Student: The target is a LytR/AlgR family response regulator transcription factor from Paraglaciecola, with this sequence: MFNVLIVDDEQLARETIKYLLAQCTGVDKVYEADNGKSALQLANQYQPQIVLLDIEMPIINGITVAEQLPEETSIVFITAFNQFKDKMSARKYSDYLLKPFKDQEFYQCFEKACAIQRTLSQH

The starting nanobody is: QVQLQESGGGLVQPGGSLRLSCAASGSISSIESMGWYRQVPGKERELVATIGSNGSALFADSARGRFTISRGNAKNTVYLQMNNLKPEDTAVYYCWSFTVRGGPEETWGQGTQVTVSS

Tutor: Every structure and change in binding here comes from computational prediction, with nothing measured in a laboratory.

Student: Numbering each chain sequentially, with no antibody scheme, what does p.Thr50Asn/p.Trp96His do to the binder?

Tutor: Predicted binding is reduced, so the starting design stays. There, CDR2 Thr50 hydrogen bonds to target Gln108, and CDR3 Trp96 lies against target Lys112. The mutant cannot be placed reliably, so its contacts are unknown, and neither swap can be blamed alone.

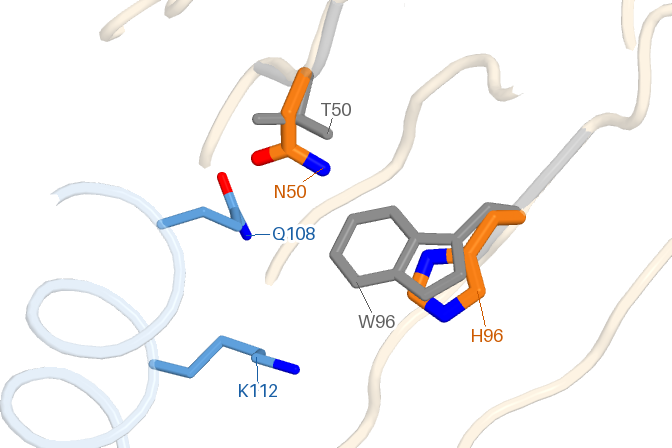
The p.Thr50Asn/p.Trp96His mutant is laid onto the earlier pose, with old side chains gray, new ones orange, and target Gln108 and Lys112 blue. Here and below, any dashes link polar atoms that lie close in one sampled model; the description keeps to bonds found in a majority of the models.

Student: What about p.Leu58Gln in CDR2?

Tutor: Predicted affinity is higher, making this the best design so far. Leu58 touches target Tyr107 and Gln108, whereas Gln58 touches Tyr107 and the target loop residue Cys24. Binder Ser33 gains a hydrogen bond to target Glu111, binder Thr50 meets that same glutamate, and framework Leu47 reaches Tyr107. The benefit may therefore come from a wider resettling of the interface.

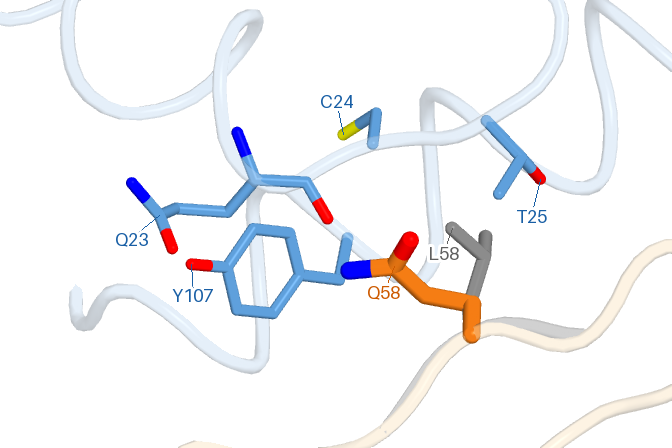
For p.Leu58Gln, the old binder is laid onto the new pose beside target Cys24 and Tyr107.

Student: How does p.Phe98Thr fare?

Tutor: It is predicted to be very damaging and is dropped. Phe98 in CDR3 covers Lys112, Ala115 and Ile116 on a target helix. The mutant has no dependable pose, but a small, polar threonine probably cannot cover this largely nonpolar surface as a ring does.

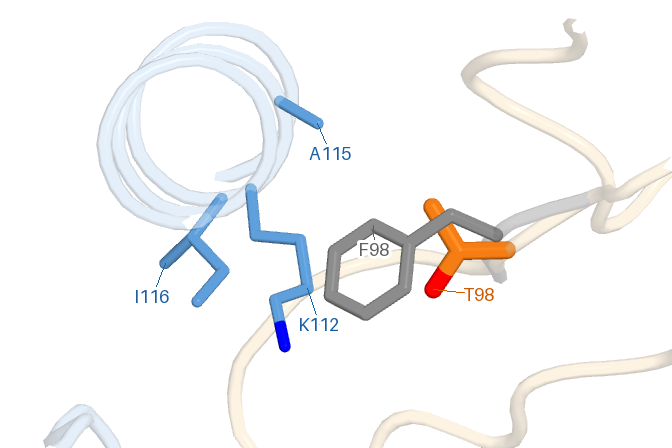
The p.Phe98Thr mutant is overlaid on the earlier pose near target Lys112, Ala115 and Ile116.

Student: And p.Gly52Ser/p.Ser56Tyr, both in CDR2?

Tutor: That mutant is inferior by the score and is set aside. Gly52 only grazes target Glu111 and Arg118, as Ser56 does target Thr25. Ser52 now rests against Arg118 and Tyr56 against Thr25. However, Arg118 loses its salt bridge with binder Glu32, its hydrogen bond with binder Ser33 and its packing with binder Asn54. A new backbone hydrogen bond between Glu32 and Arg118 apparently does not compensate.

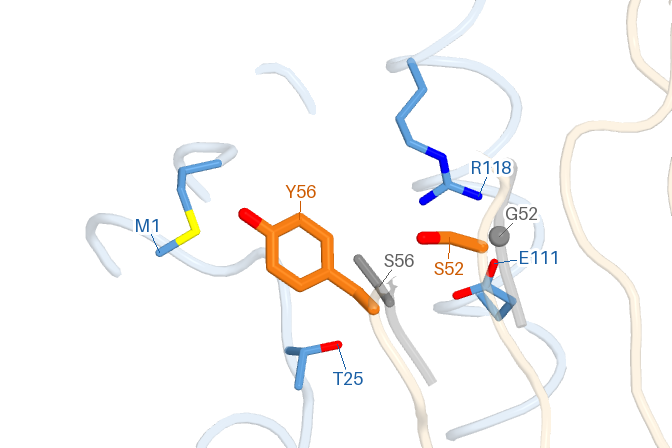
The p.Gly52Ser/p.Ser56Tyr swaps appear with target Thr25, Glu111 and Arg118.

Student: What happens with p.Trp96Phe/p.Phe98Gly?

Tutor: Predicted affinity is far lower, and neither swap is kept. Both original CDR3 rings lean on target Lys112, with Phe98 extending to Ala115 and Ile116. No trustworthy pose emerges. Shrinking one ring and deleting the other plausibly strips away packing, though their effects cannot be separated.

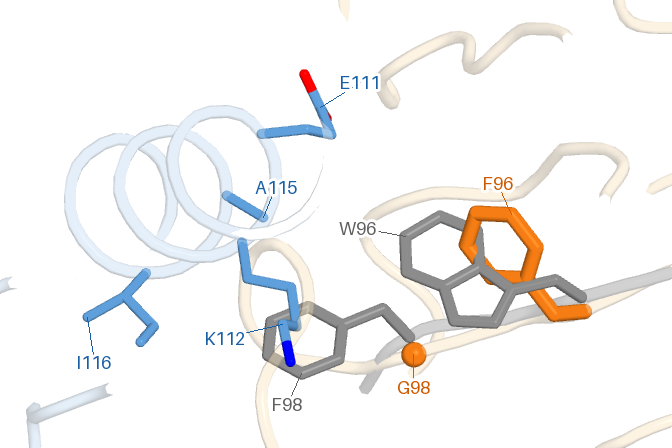
The p.Trp96Phe/p.Phe98Gly mutant is laid onto the earlier pose by target Lys112, Ala115 and Ile116.

Student: What does p.Asn54Asp/p.Phe98Tyr give?

Tutor: Predicted binding is improved, and both swaps join Gln58 in the best design so far. In CDR2, Asp54 keeps the packing of Asn54 against target Arg118 and adds a salt bridge, supplying an opposite charge with little change in shape. In CDR3, Tyr98 keeps a ring against target Lys112 and Ala115 but lets go of Ile116. The salt bridge is an appealing explanation, although either swap could contribute.

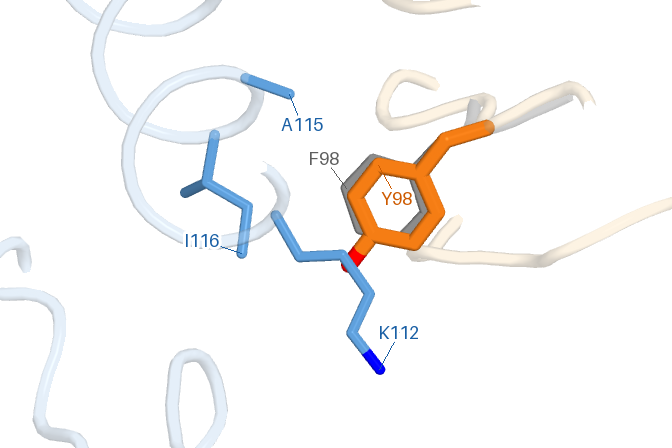
The p.Phe98Tyr swap is shown with target Lys112, Ala115 and Ile116.

Student: How about p.Ser56Leu/p.Glu106Gln?

Tutor: This pair lowers predicted affinity and is left behind. Leu56 turns a glancing approach to target Thr25 into packing. In CDR3, Gln106 preserves the hydrogen bond to target Gln108 and the packing against target Lys112, but a neutral amide cannot keep the glutamate's salt bridge to that lysine. The missing charge is a likely cost, though Leu56 may also matter.

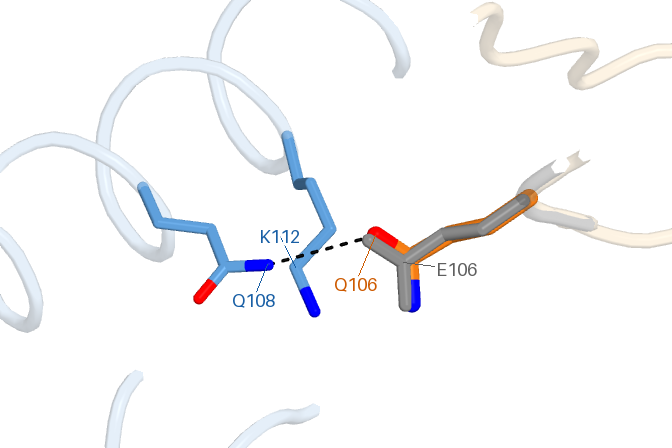
The p.Glu106Gln swap is drawn beside target Gln108 and Lys112.

Student: What is the result of p.Tyr98Ile/p.Glu106Tyr?

Tutor: Predicted binding is greatly reduced, so Tyr98 and Glu106 stay. These binder residues both engage target Lys112, the ring by packing and the acid also by charge. The mutant's placement is uncertain, but losing the ring at 98 and the charge at 106 could undo that arrangement.

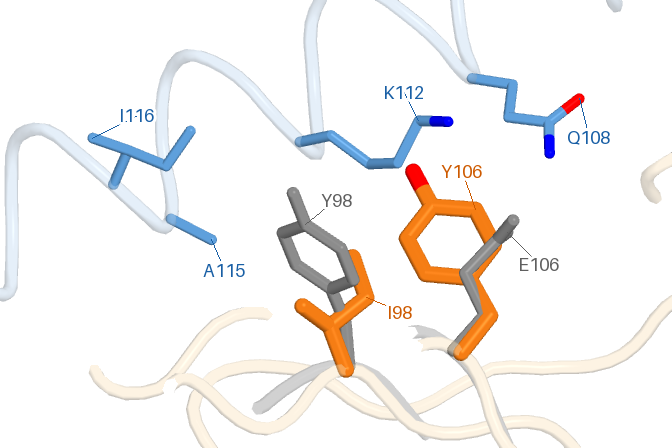
The p.Tyr98Ile/p.Glu106Tyr mutant is superimposed on the earlier pose near target Gln108, Lys112 and Ala115.

Student: And p.Glu106Pro on its own?

Tutor: It is far inferior by the score and is discarded. Proline can supply neither the salt bridge to target Lys112 nor a side-chain hydrogen bond to target Gln108. It also restricts the backbone and may distort CDR3, so without a reliable pose the loss cannot be assigned to charge alone.

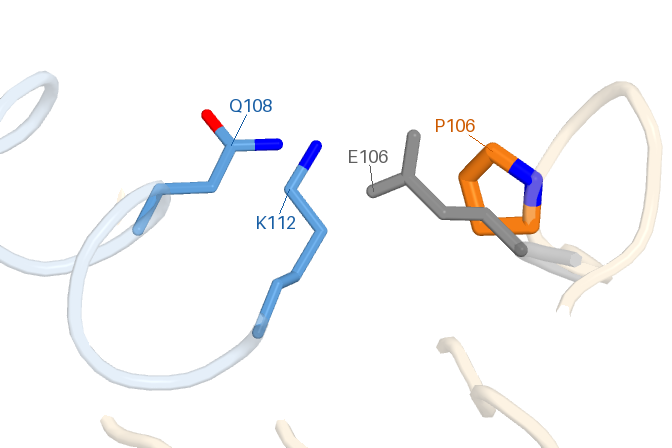
The p.Glu106Pro mutant is laid onto the earlier pose beside target Gln108 and Lys112.

Student: What does p.Ala57Thr do?

Tutor: Predicted binding is essentially unchanged, and the best design so far keeps Ala57. Either residue at this CDR2 position makes a backbone hydrogen bond to target Thr25, which may explain the tolerance. Elsewhere, hydrogen bonds form from binder Glu32 to target Arg118 and from framework Glu46 to target Gln104, while those from binder Ser33 to Arg118 and binder Glu106 to target Gln108 disappear.

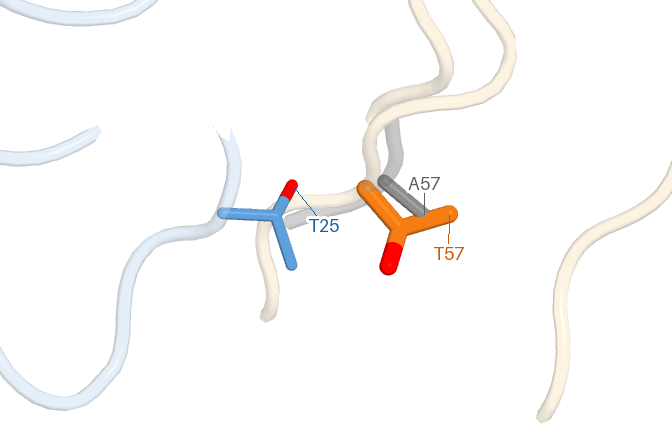
The p.Ala57Thr swap is shown next to target Thr25.

Student: How does p.Ala57Asn/p.Gln58Ile compare?

Tutor: It is predicted to be tolerated, with no clear advantage, and is not adopted. Asn57 retains the backbone bond to target Thr25. Ile58 touches target Cys24 and Tyr107, as Gln58 does, and adds Glu111, which binder Trp96 now meets too. Extra contacts need not raise predicted affinity.

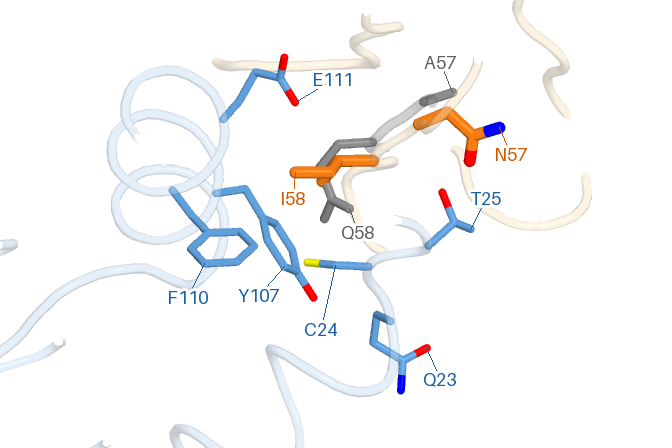
The p.Ala57Asn/p.Gln58Ile swaps appear with target Cys24, Thr25, Tyr107 and Glu111.

Student: What about p.Gln58Leu/p.Tyr98Phe, which restores the starting residues there?

Tutor: Predicted affinity is lower, so Gln58 and Tyr98 remain. Leu58 still meets target Cys24 and Tyr107, and Phe98 regains target Ile116 alongside Lys112 and Ala115. These contacts do not explain the decline.

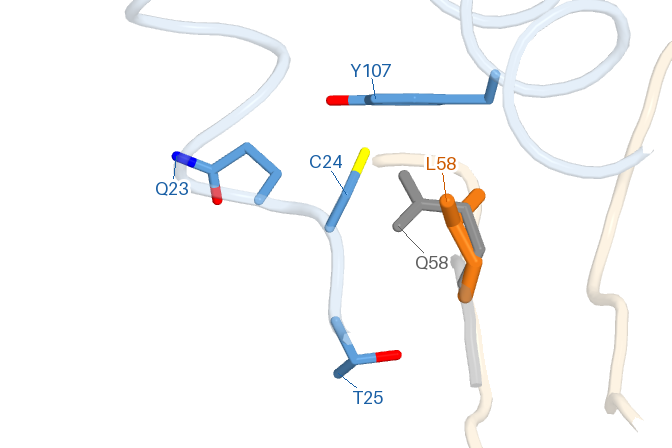
The p.Gln58Leu swap is drawn with target Cys24 and Tyr107.

Student: What comes of p.Thr50His/p.Gln58Trp?

Tutor: Predicted binding is sharply reduced, and the pair is dropped. Before the swaps, binder Thr50 sits against target Glu111, and Gln58 against target Cys24 and Tyr107. Both replacements are bulkier and might crowd this part of CDR2, but there is no reliable pose to confirm it.

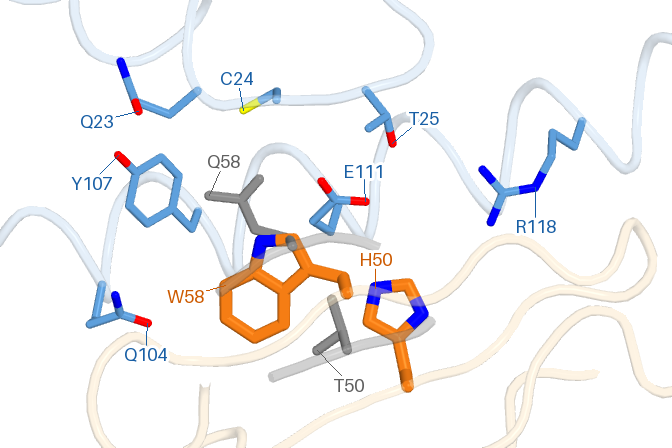
The p.Thr50His/p.Gln58Trp swaps are shown near target Cys24, Tyr107 and Glu111.

Student: And p.Ala57Thr/p.Pro104Gln?

Tutor: This mutant is superior by the score and becomes the best design so far. In CDR3, Pro104 only brushes target Ile116, whereas binder Gln104 packs against it and hydrogen bonds to the backbone of target Lys92. Thr57 keeps the backbone bond to target Thr25. The gains at binder Glu32 and Glu46, and the lost hydrogen bond at Glu106, also occur with p.Ala57Thr alone. Since that swap is neutral by itself, the improvement points to the new glutamine, possibly in cooperation with Thr57.

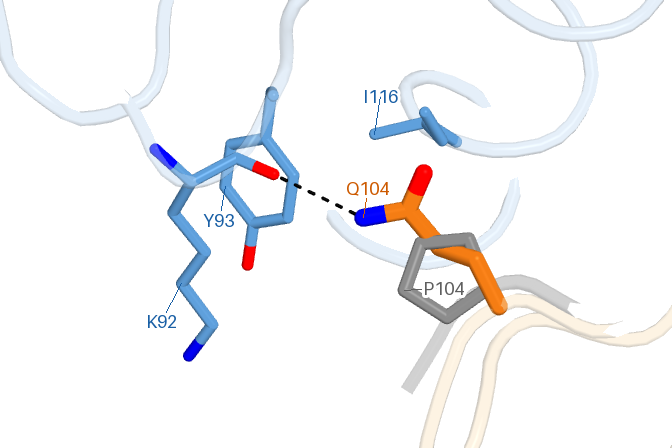
The p.Pro104Gln swap appears with target Lys92, Tyr93 and Ile116.

Student: How does p.Val100Phe fare?

Tutor: It is predicted to be highly damaging, so Val100 stays. This CDR3 valine nestles against target Ala115, Ile116 and Thr119. The mutant cannot be positioned with confidence. Both residues are hydrophobic, so the ring's size or shape is the likelier problem.

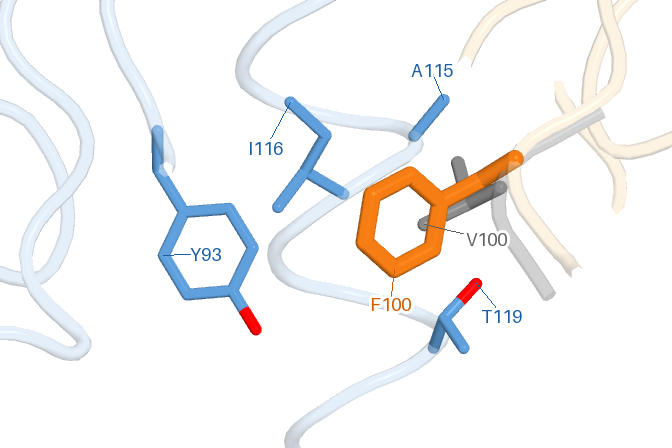
The p.Val100Phe swap is shown among target Tyr93, Ala115, Ile116 and Thr119.

Student: What happens with p.Glu32Tyr/p.Tyr98Met?

Tutor: Predicted affinity is much lower, and neither swap carries forward. Glu32 in CDR1 touches target Ala115 and holds target Arg118 through a salt bridge and a backbone hydrogen bond. Tyr98 lies on target Lys112 and Ala115. The new contacts are uncertain, and the cause could be the lost charge, the lost ring at 98, or both.

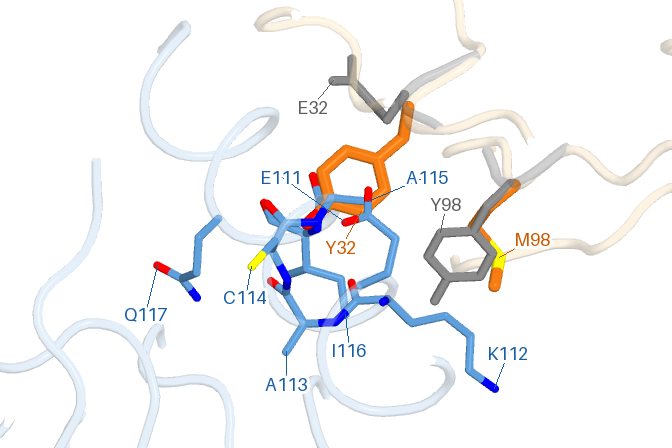
The p.Glu32Tyr/p.Tyr98Met mutant is overlaid on the earlier pose near target Lys112, Ala115 and Ile116.

Student: What about p.Ser33Pro?

Tutor: Predicted binding is strongly reduced, and serine is retained. Ser33 in CDR1 links target Glu111 and Arg118 through hydrogen bonds. The mutant yields no convincing pose, but proline lacks both a hydroxyl and a backbone NH, so it probably breaks that link and may also bend the loop.

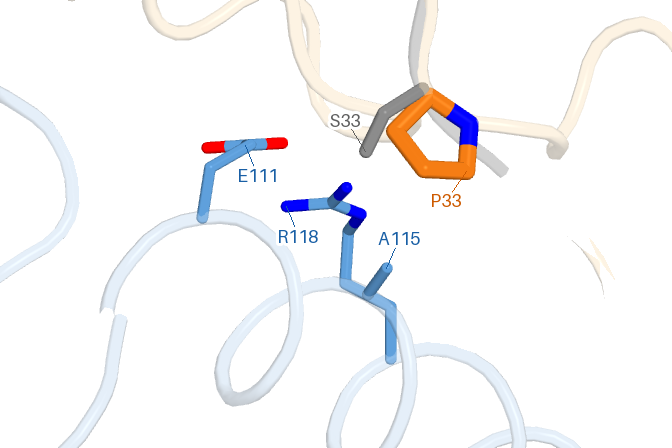
The p.Ser33Pro mutant is laid onto the earlier pose by target Glu111, Ala115 and Arg118.

Student: And p.Gln104Trp in the binder?

Tutor: It is far inferior by the score, so glutamine stays. The amide reaches the backbone of target Lys92 while the side chain rests on target Ile116. No dependable placement emerges for tryptophan, whose large, rigid ring may be unable to do both.

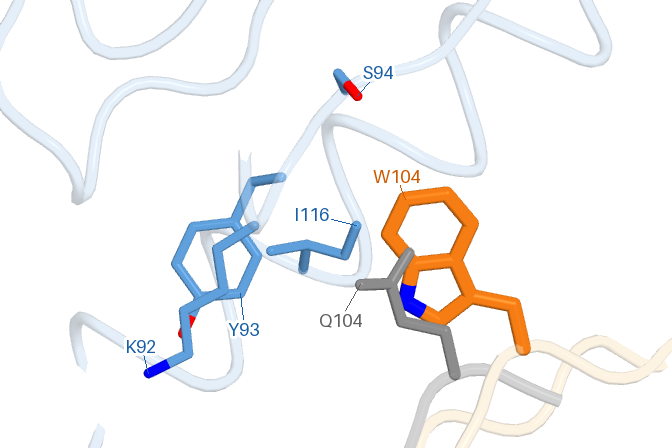
The p.Gln104Trp swap is drawn with target Lys92, Tyr93 and Ile116.

Student: Which design is best overall?

Tutor: The one carrying p.Asn54Asp/p.Ala57Thr/p.Leu58Gln/p.Phe98Tyr/p.Pro104Gln. Its predicted binding is greatly improved over the start, and its interface is modelled with confidence. Its sequence is: QVQLQESGGGLVQPGGSLRLSCAASGSISSIESMGWYRQVPGKERELVATIGSDGSTQFADSARGRFTISRGNAKNTVYLQMNNLKPEDTAVYYCWSYTVRGGQEETWGQGTQVTVSS

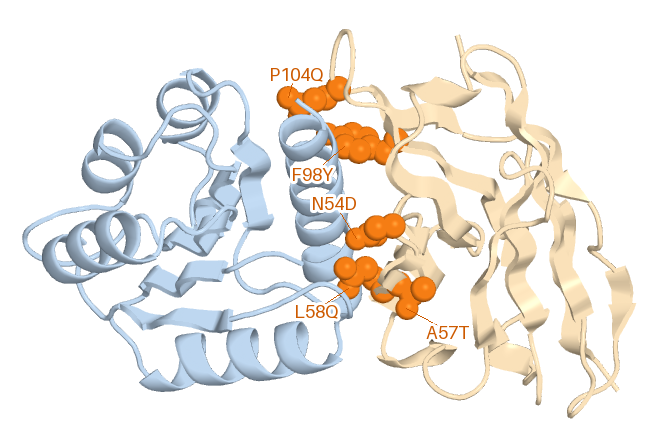
The whole final complex shows the target in pale blue, the binder in pale orange, and side chains that differ from the start as orange spheres.

Student: So what does this target want from a binder?

Tutor: The predictions favor matching both the charges and the nonpolar patch along the target's helical face. Acidic binder residues at 32 and 54 pair with target Arg118, and one at 106 pairs with target Lys112. A small hydrogen-bonding serine at 33 bridges target Glu111 and Arg118.

Around target Ala115 and Ile116, they favor an aromatic ring at binder position 98, a compact hydrophobic residue at 100, and a glutamine at 104 that reaches the backbone of target Lys92. Glutamine suits binder position 58, although isoleucine is tolerated alongside Asn57. Position 57 bonds through the backbone and accepts several side chains.

They disfavor proline at binder positions 33 and 106, large rings at 100 and 104, and a small residue at 98. Enlarging 50, 52 or 56, or shrinking Trp96, also looks unfavorable, though that evidence comes only from paired swaps.